# Side-chain preferences at the interface of a minibinder and a four-helix bundle

The binder covers a helical face and an adjoining loop of a four-helix bundle protein from the Patescibacteria group. This surface mixes aromatic and aliphatic side chains with lysines, arginines and several acidic residues. The binder is itself helical, a minibinder of 91 residues.

Target sequence: MWDKSKNMDKGQGSTQWQSRHRNAYNPKRPVFTFRDLEVYQKTMEASVIIMKNLKNKLKVLKYDFIDNLAQCSMAVPLYLGEGHSLRFGDHKKAILLLENAMAGCNKMVIYLEQIKGIYGSKIDQDLIDDLVKRYADARGKIFRLEKAWQKFTSSEQ

Starting binder sequence: DYADRVLDEFRRRLRRAIGDPRLAEEFFAQFLASDAGEAFFDALELAEQAIASGGSAGAIASAKRRVEREFERQVRRLVRSSRAYRRRRRQ

Modelled complex:
Amino acid sequence: MWDKSKNMDKGQGSTQWQSRHRNAYNPKRPVFTFRDLEVYQKTMEASVIIMKNLKNKLKVLKYDFIDNLAQCSMAVPLYLGEGHSLRFGDHKKAILLLENAMAGCNKMVIYLEQIKGIYGSKIDQDLIDDLVKRYADARGKIFRLEKAWQKFTSSEQ
Amino acid sequence: DYADRVLDEFRRRLRRAIGDPRLAEEFFAQFLASDAGEAFFDALELAEQAIASGGSAGAIASAKRRVEREFERQVRRLVRSSRAYRRRRRQ
């Protein structure tokens, strides 16, 4: 005897969006978004740090895999956002996207450790170490997110 | 096996106490993927390892009791958080 409508995770919202617009928008939907995921926030932050603070230094050093590194870092939060969107509607795909995100974190650790080994003191080693910790921590959180999502049932009883 | 059963019970407790099953699943997932969830999951893994390695009955009971204390503390915290979330939503 399950009443999902009272908790508003099923809101269609279109008429509400149109009819309430003034200067003070106050959505009545209690909807979690992908932005509420801590791992999304953390991996987005890491990708921004890489693009703002690391990429140009690697260009000066003529690192051959800048584009691969950048694409990998950008893909992780994209996998998380897409997975979150599908977590109830396409459960198996959502789990595969989390696995892709964890694989991306592992690849980032490998890229960053290779960069540290190749360039040594020519690169900001504290920045590299911080980024490695960020991706290792994120991988653990994504693993536990996967454990939680694996227990989801369908929205019906 | 032990850890899985505890996670299932944790999830069922949240679903019952929060009342909205999707909201409960979101709180469960976000908790498990947080630093607090990491600490809880680590306690679960230690208890599972004690069981699997054939630890003494006392060591196993002690590990399980630690898990049970964290279980109850986190359930209460998450239920309070869900009530606060709902109150903000109504404003």

Structures and effects alike are determined by computation, not by experiment. Each design is compared with the working design, the best obtained up to that point.

At the start, binder helix 2 reaches from target F32 and R87 to target K141, R144, L145, A148 and F152. Helix 1 meets target K151, helix 3 forms salt bridges with target K141 and R144, and helix 4 rests on the target loop at P30 and F32.

## Helix 2 and its flanking contacts

From what the model says, L23F with F41S likely has little effect on binding. F23 settles against target V31, while S41 gives up the phenylalanine's packing on target R144 and K147. Gain and loss may cancel, and the starting sequence remains the working design.

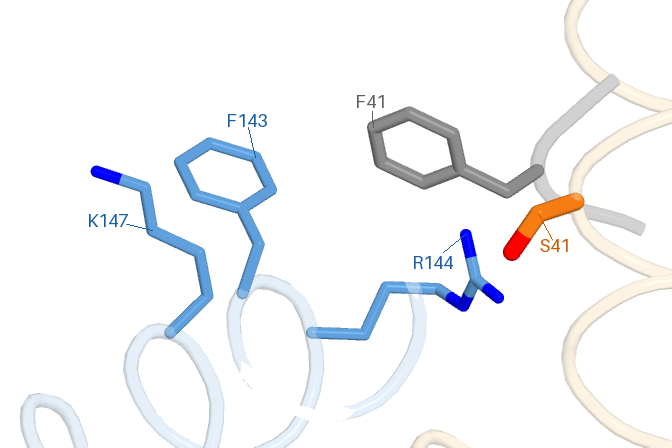
F41S beside target F143, R144 and K147, with the old side chain gray, the new one orange and target residues blue. Only one of the repeated predictions is pictured each time, with dashes for its possible hydrogen bonds; the discussion ignores those that don't recur across predictions.

Predicted affinity following R11P and F28Y turns out lower. R11 hydrogen-bonds to the backbone of target K151 and F28 lies against target A148 and K151, but neither replacement keeps a lasting contact. Proline, which lacks a backbone amide hydrogen, may also disturb helix 1.

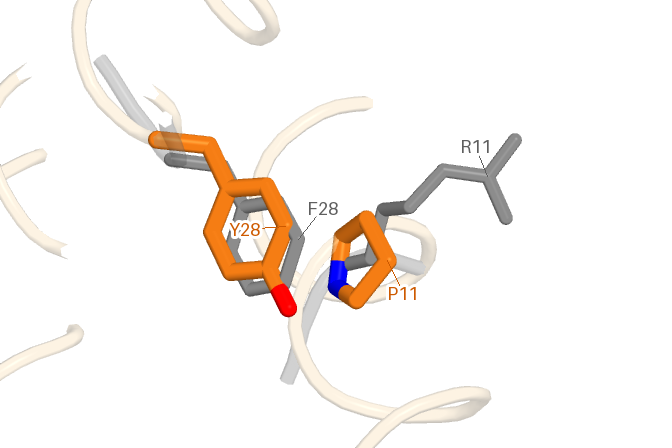
R11P and F28Y, with the old binder laid onto the new pose and no target residue near enough to draw.

Modelled binding to the target, given D4L and F41Y, drops. Leucine removes an acid from the vicinity of target K151, and Y41 retains target R144 but loses K147. Since S41 also loses that contact at no net cost, it is an incomplete explanation.

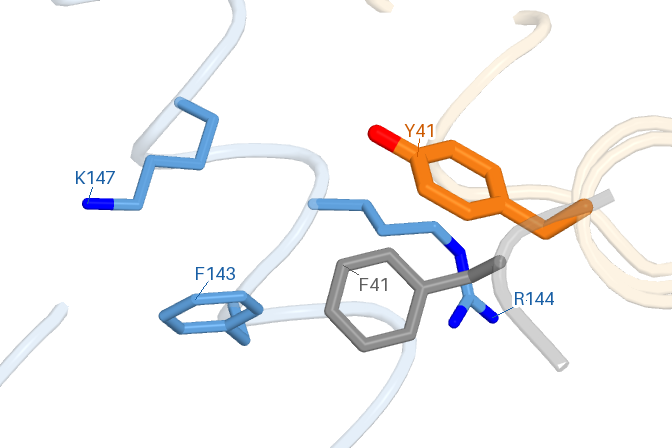
F41Y beside target F143, R144 and K147.

The computed affinity of the L7R and R89W variant decreases. R7 loses leucine's contact with target K151, perhaps through repulsion between positive charges, and position 89 moves from target P30 to R29. In the shifted pose, binder R11 also loses its hydrogen bond and F28 its packing.

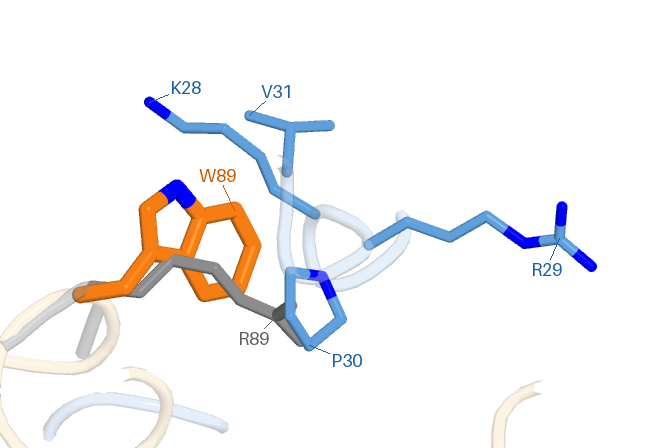
R89W near target K28, R29, P30 and V31, with the old binder laid onto the new pose.

## Along helix 2 and the turns at its ends

According to the model, D8N with A33L likely diminishes binding greatly. In the working design, D8 forms a salt bridge with target K151, and A33 nestles against target K141 and L145. The variant cannot be placed reliably, so its contacts are unknown. Crowding by leucine and loss of the charge are both plausible causes.

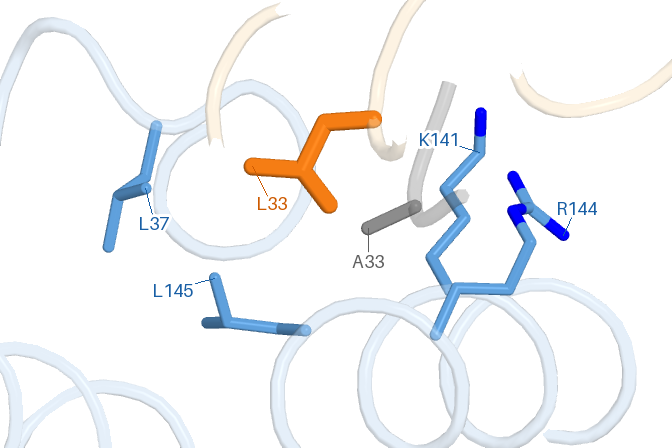
A33L among target L37, K141, R144 and L145.

Expected affinity following D20E and P21V is essentially unchanged, and the pair is not adopted. Neither position engages the target steadily, before or after. The pose nevertheless shifts, bringing binder S34 onto target E38 and binder D35 into a salt bridge with target K42. Both contacts also arise in poorer designs, so alone they do not signal improvement.

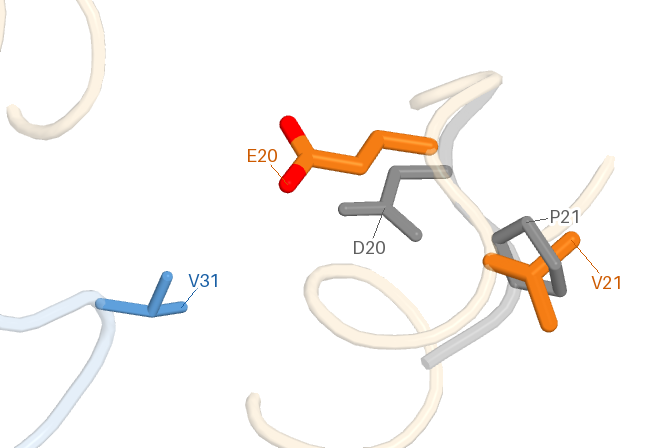
D20E and P21V with target V31, the old binder laid onto the new pose.

Given P21I and D35I, predicted binding drops sharply. I21 only grazes target M8. I35 gains packing and a backbone hydrogen bond with target E38 but forfeits the salt bridge to target K141. Because position 21 tolerates the similar valine, the lost aspartate is the likelier cause, even though it sits near the acidic target E38 and D137.

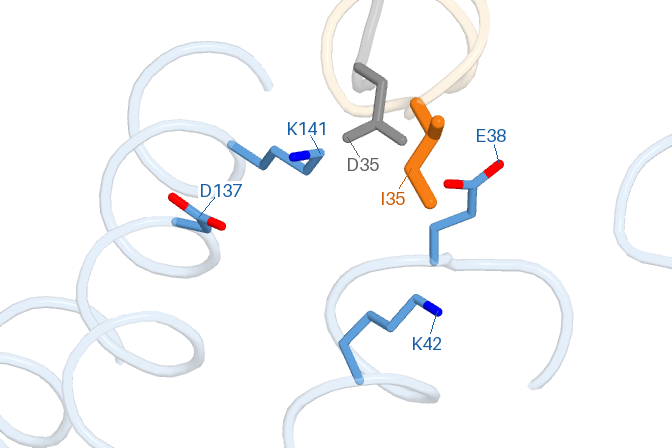
D35I among target E38, K42, D137 and K141.

The modelled affinity of the E26W and A29W variant decreases greatly. E26 ordinarily lies on target F32 and pairs with target R87, while A29 faces target L145, A148, W149 and F152 with only light contact. No dependable pose emerges. The indole rings may be too bulky here, and the charge partner of target R87 is gone.

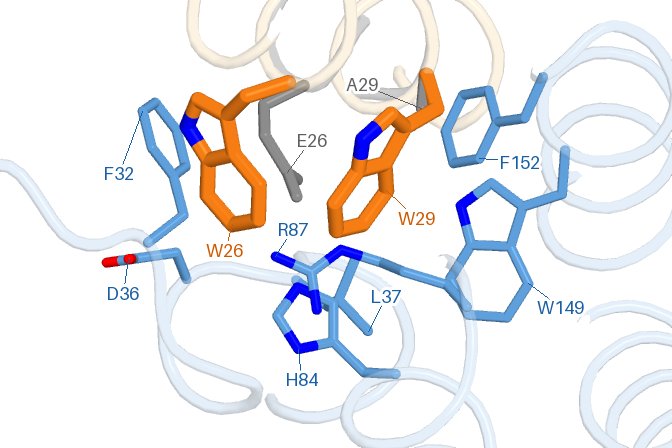
E26W and A29W near target F32, R87, W149 and F152, with the variant laid onto the earlier pose.

The model indicates that F28W with A29Q likely weakens binding severely. Both substitutions enlarge side chains facing the target helix around A148, and the resulting arrangement is uncertain. Together with the preceding design, this suggests little room at position 29, although neither design isolates it.

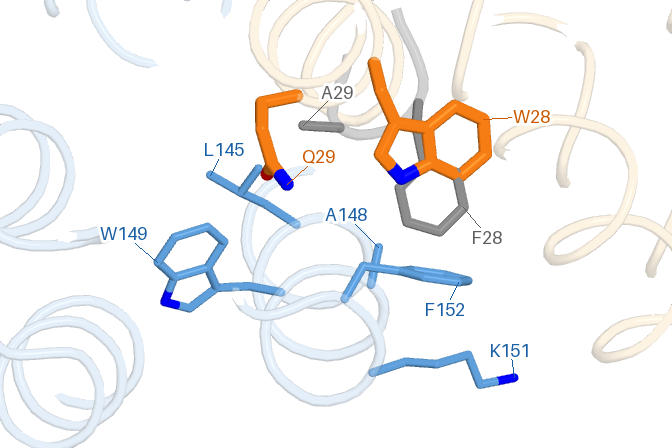
F28W and A29Q beside target L145, A148, W149, K151 and F152.

Computed affinity following L7I and S34D turns out lower. I7 no longer rests on target K151, and D34 brings a negative charge against target E38, where serine makes only slight contact. That repulsion may contribute, as may the lost packing of binder F28 on target K151 and of binder E38 on target R144.

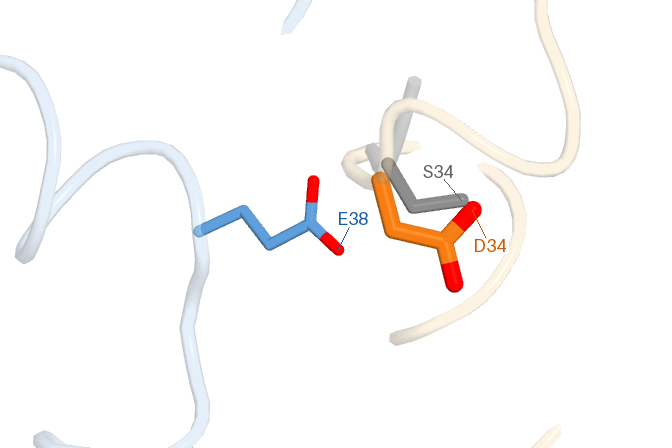
S34D beside target E38, with the old binder laid onto the new pose.

Given D8S and A33R, expected binding falls steeply. Again the acid paired with target K151 is removed while the alanine against target K141 and L145 is enlarged, and again no trustworthy pose results. Arginine would bring both bulk and positive charge to an already basic patch. The working design is still the starting sequence.

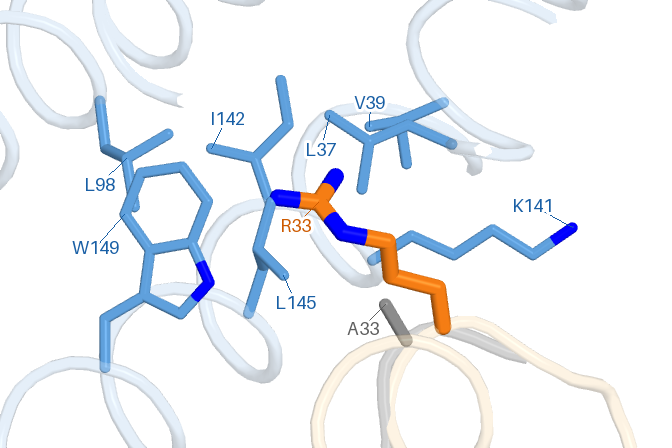
A33R near target L37, K141, L145 and W149, with the variant laid onto the earlier pose.

## The target helix from K141 to E156

The predicted affinity of the E25S and L32V variant increases, making it the working design. S25 preserves the contact with target F152 and hydrogen-bonds to target E156, which a glutamate would tend to repel. The shorter V32 stays on target R144, though without the earlier backbone hydrogen bond or the packing on target A148. As the pose shifts, binder D35 pairs with target K42 and helix 1 loosens from target K151. Improvement despite the loss of the binder D8 salt bridge suggests that enlarging A33 is the greater problem in the earlier pairs.

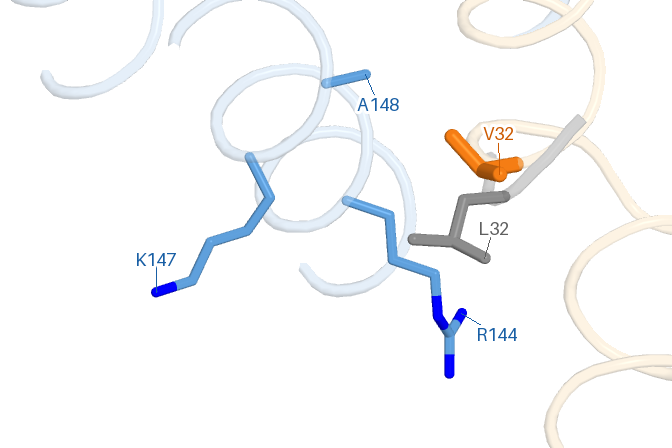
L32V beside target R144, K147 and A148.

From what the model says, adding R11H and E38D likely enhances binding, and both are carried forward. H11 lies against target F152 and removes arginine's positive charge from beside target K151, which now pairs with binder D4 and D8. Binder D38 bridges both target K141 and R144, whereas the glutamate in the preceding working design bridges only K141. Better charge matching at either site could explain the gain.

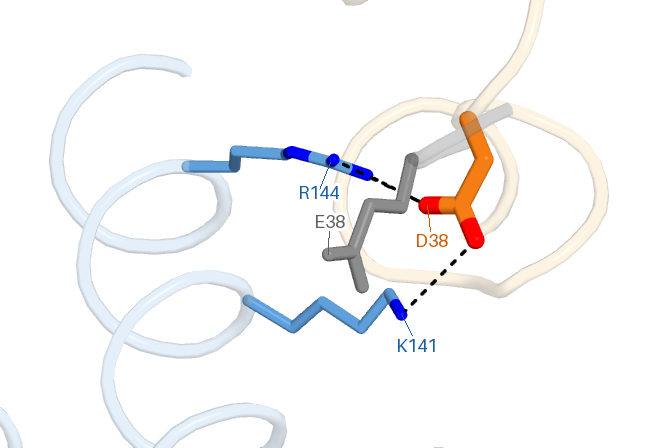
Binder E38D beside target K141 and R144.

## The target loop and the aromatic patch

Modelled affinity following R86Q and R89A is about the same, so the working design stands. Position 86 has no persistent contact in either form. A89 sheds both the packing on target R29 and the like-charge approach to it, changes that may offset each other.

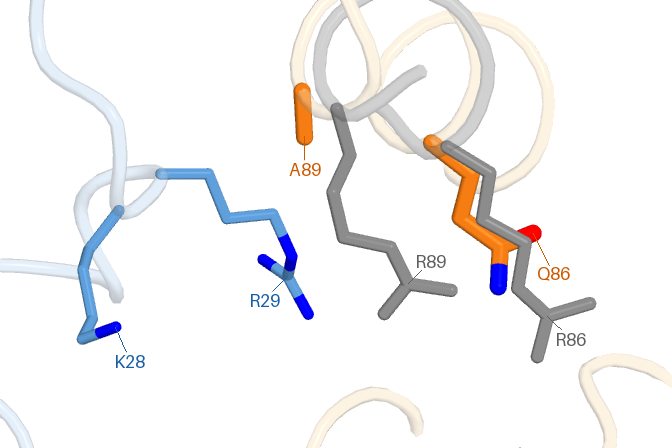
R86Q and R89A with target K28 and R29.

Given E26D, F28N, Q74E and R86Q, predicted binding rises, and all four enter the working design. D26 keeps glutamate's contacts with target F32, F88 and R87 on a shorter side chain. N28 merely brushes target A148, where phenylalanine packs, and positions 74 and 86 remain off the interface.

The benefit may therefore be indirect. Binder R22 gains packing on target F152 and binder S25 on target F88, while binder R15 hydrogen-bonds to the backbone of target S155. These gains apparently outweigh contacts lost by binder D4, L7 and H11, but no single substitution can be credited.

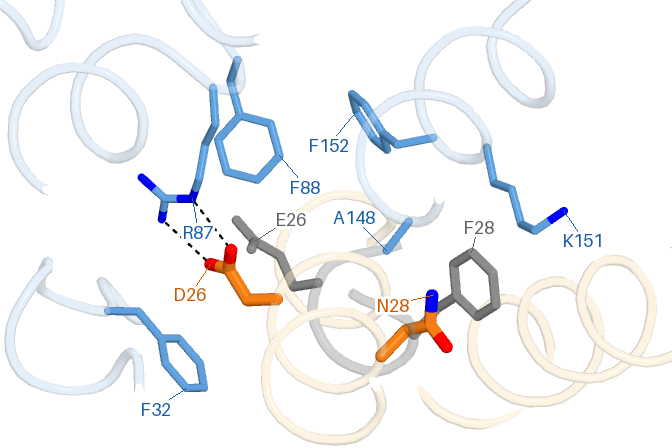
E26D and F28N with target F32, R87, F88, A148, K151 and F152.

The computed affinity of the D4E and R89A variant is roughly maintained, and neither substitution is kept. The longer E4 reaches target K151 to form a salt bridge, while position 89 only skims the target loop before and after. An exposed ion pair may add little because water competes for both charges.

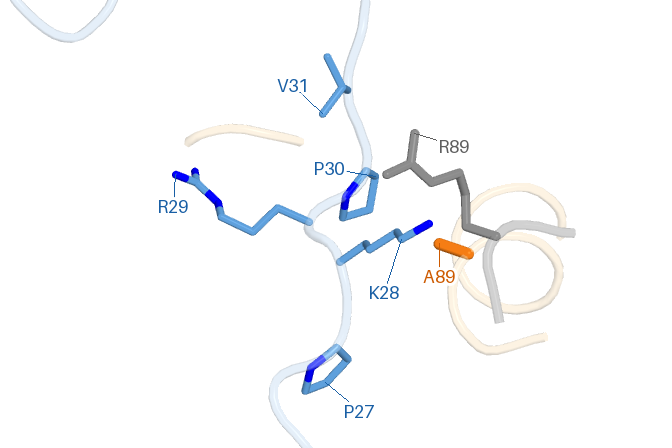
R89A near target P27, K28, R29, P30 and V31.

## The interface as a whole

The best design overall carries R11H, E25S, E26D, F28N, L32V, E38D, Q74E and R86Q. It is predicted to bind far better than the start, with a confidently modelled interface.

Final binder sequence: DYADRVLDEFHRRLRRAIGDPRLASDFNAQFVASDAGDAFFDALELAEQAIASGGSAGAIASAKRRVEREFEREVRRLVRSSRAYQRRRRQ

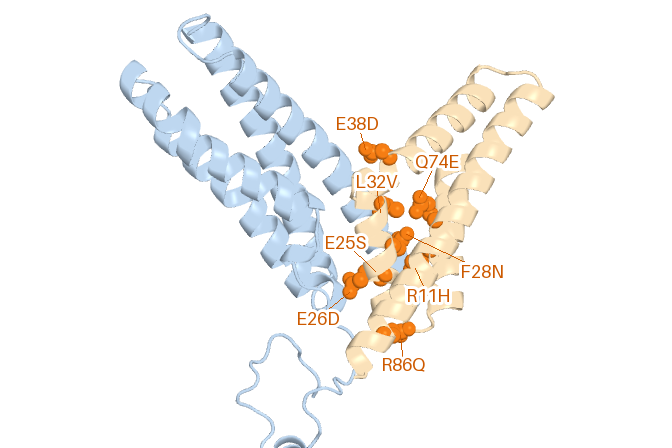
The final complex, with the target pale blue, the binder pale orange and side chains that differ from the start as orange spheres.

The predictions favor short acidic side chains facing the target's basic residues: binder D26 at target R87, binder D35 at target K42 and K141, and binder D38 at target K141 and R144. They also favor close coverage of the target's aromatic rings, with binder L23, D26, F27 and Q30 on target F32, and binder R22 and a small polar S25 on target F88 and F152. Compact nonpolar residues appear to suit binder positions 29, 32 and 33, while position 28 needs no aromatic ring. At the rim, binder D8 and H11 meet target K151, and binder R15 meets target S155 and E156. Binder positions 20, 74 and 86 appear permissive.

The changes to avoid, all inferred from combined substitutions, are added bulk at binder positions 28, 29 and 33, a hydrophobic replacement for the acid at 26 or 35, an acid at 34 beside target E38, and proline within helix 1.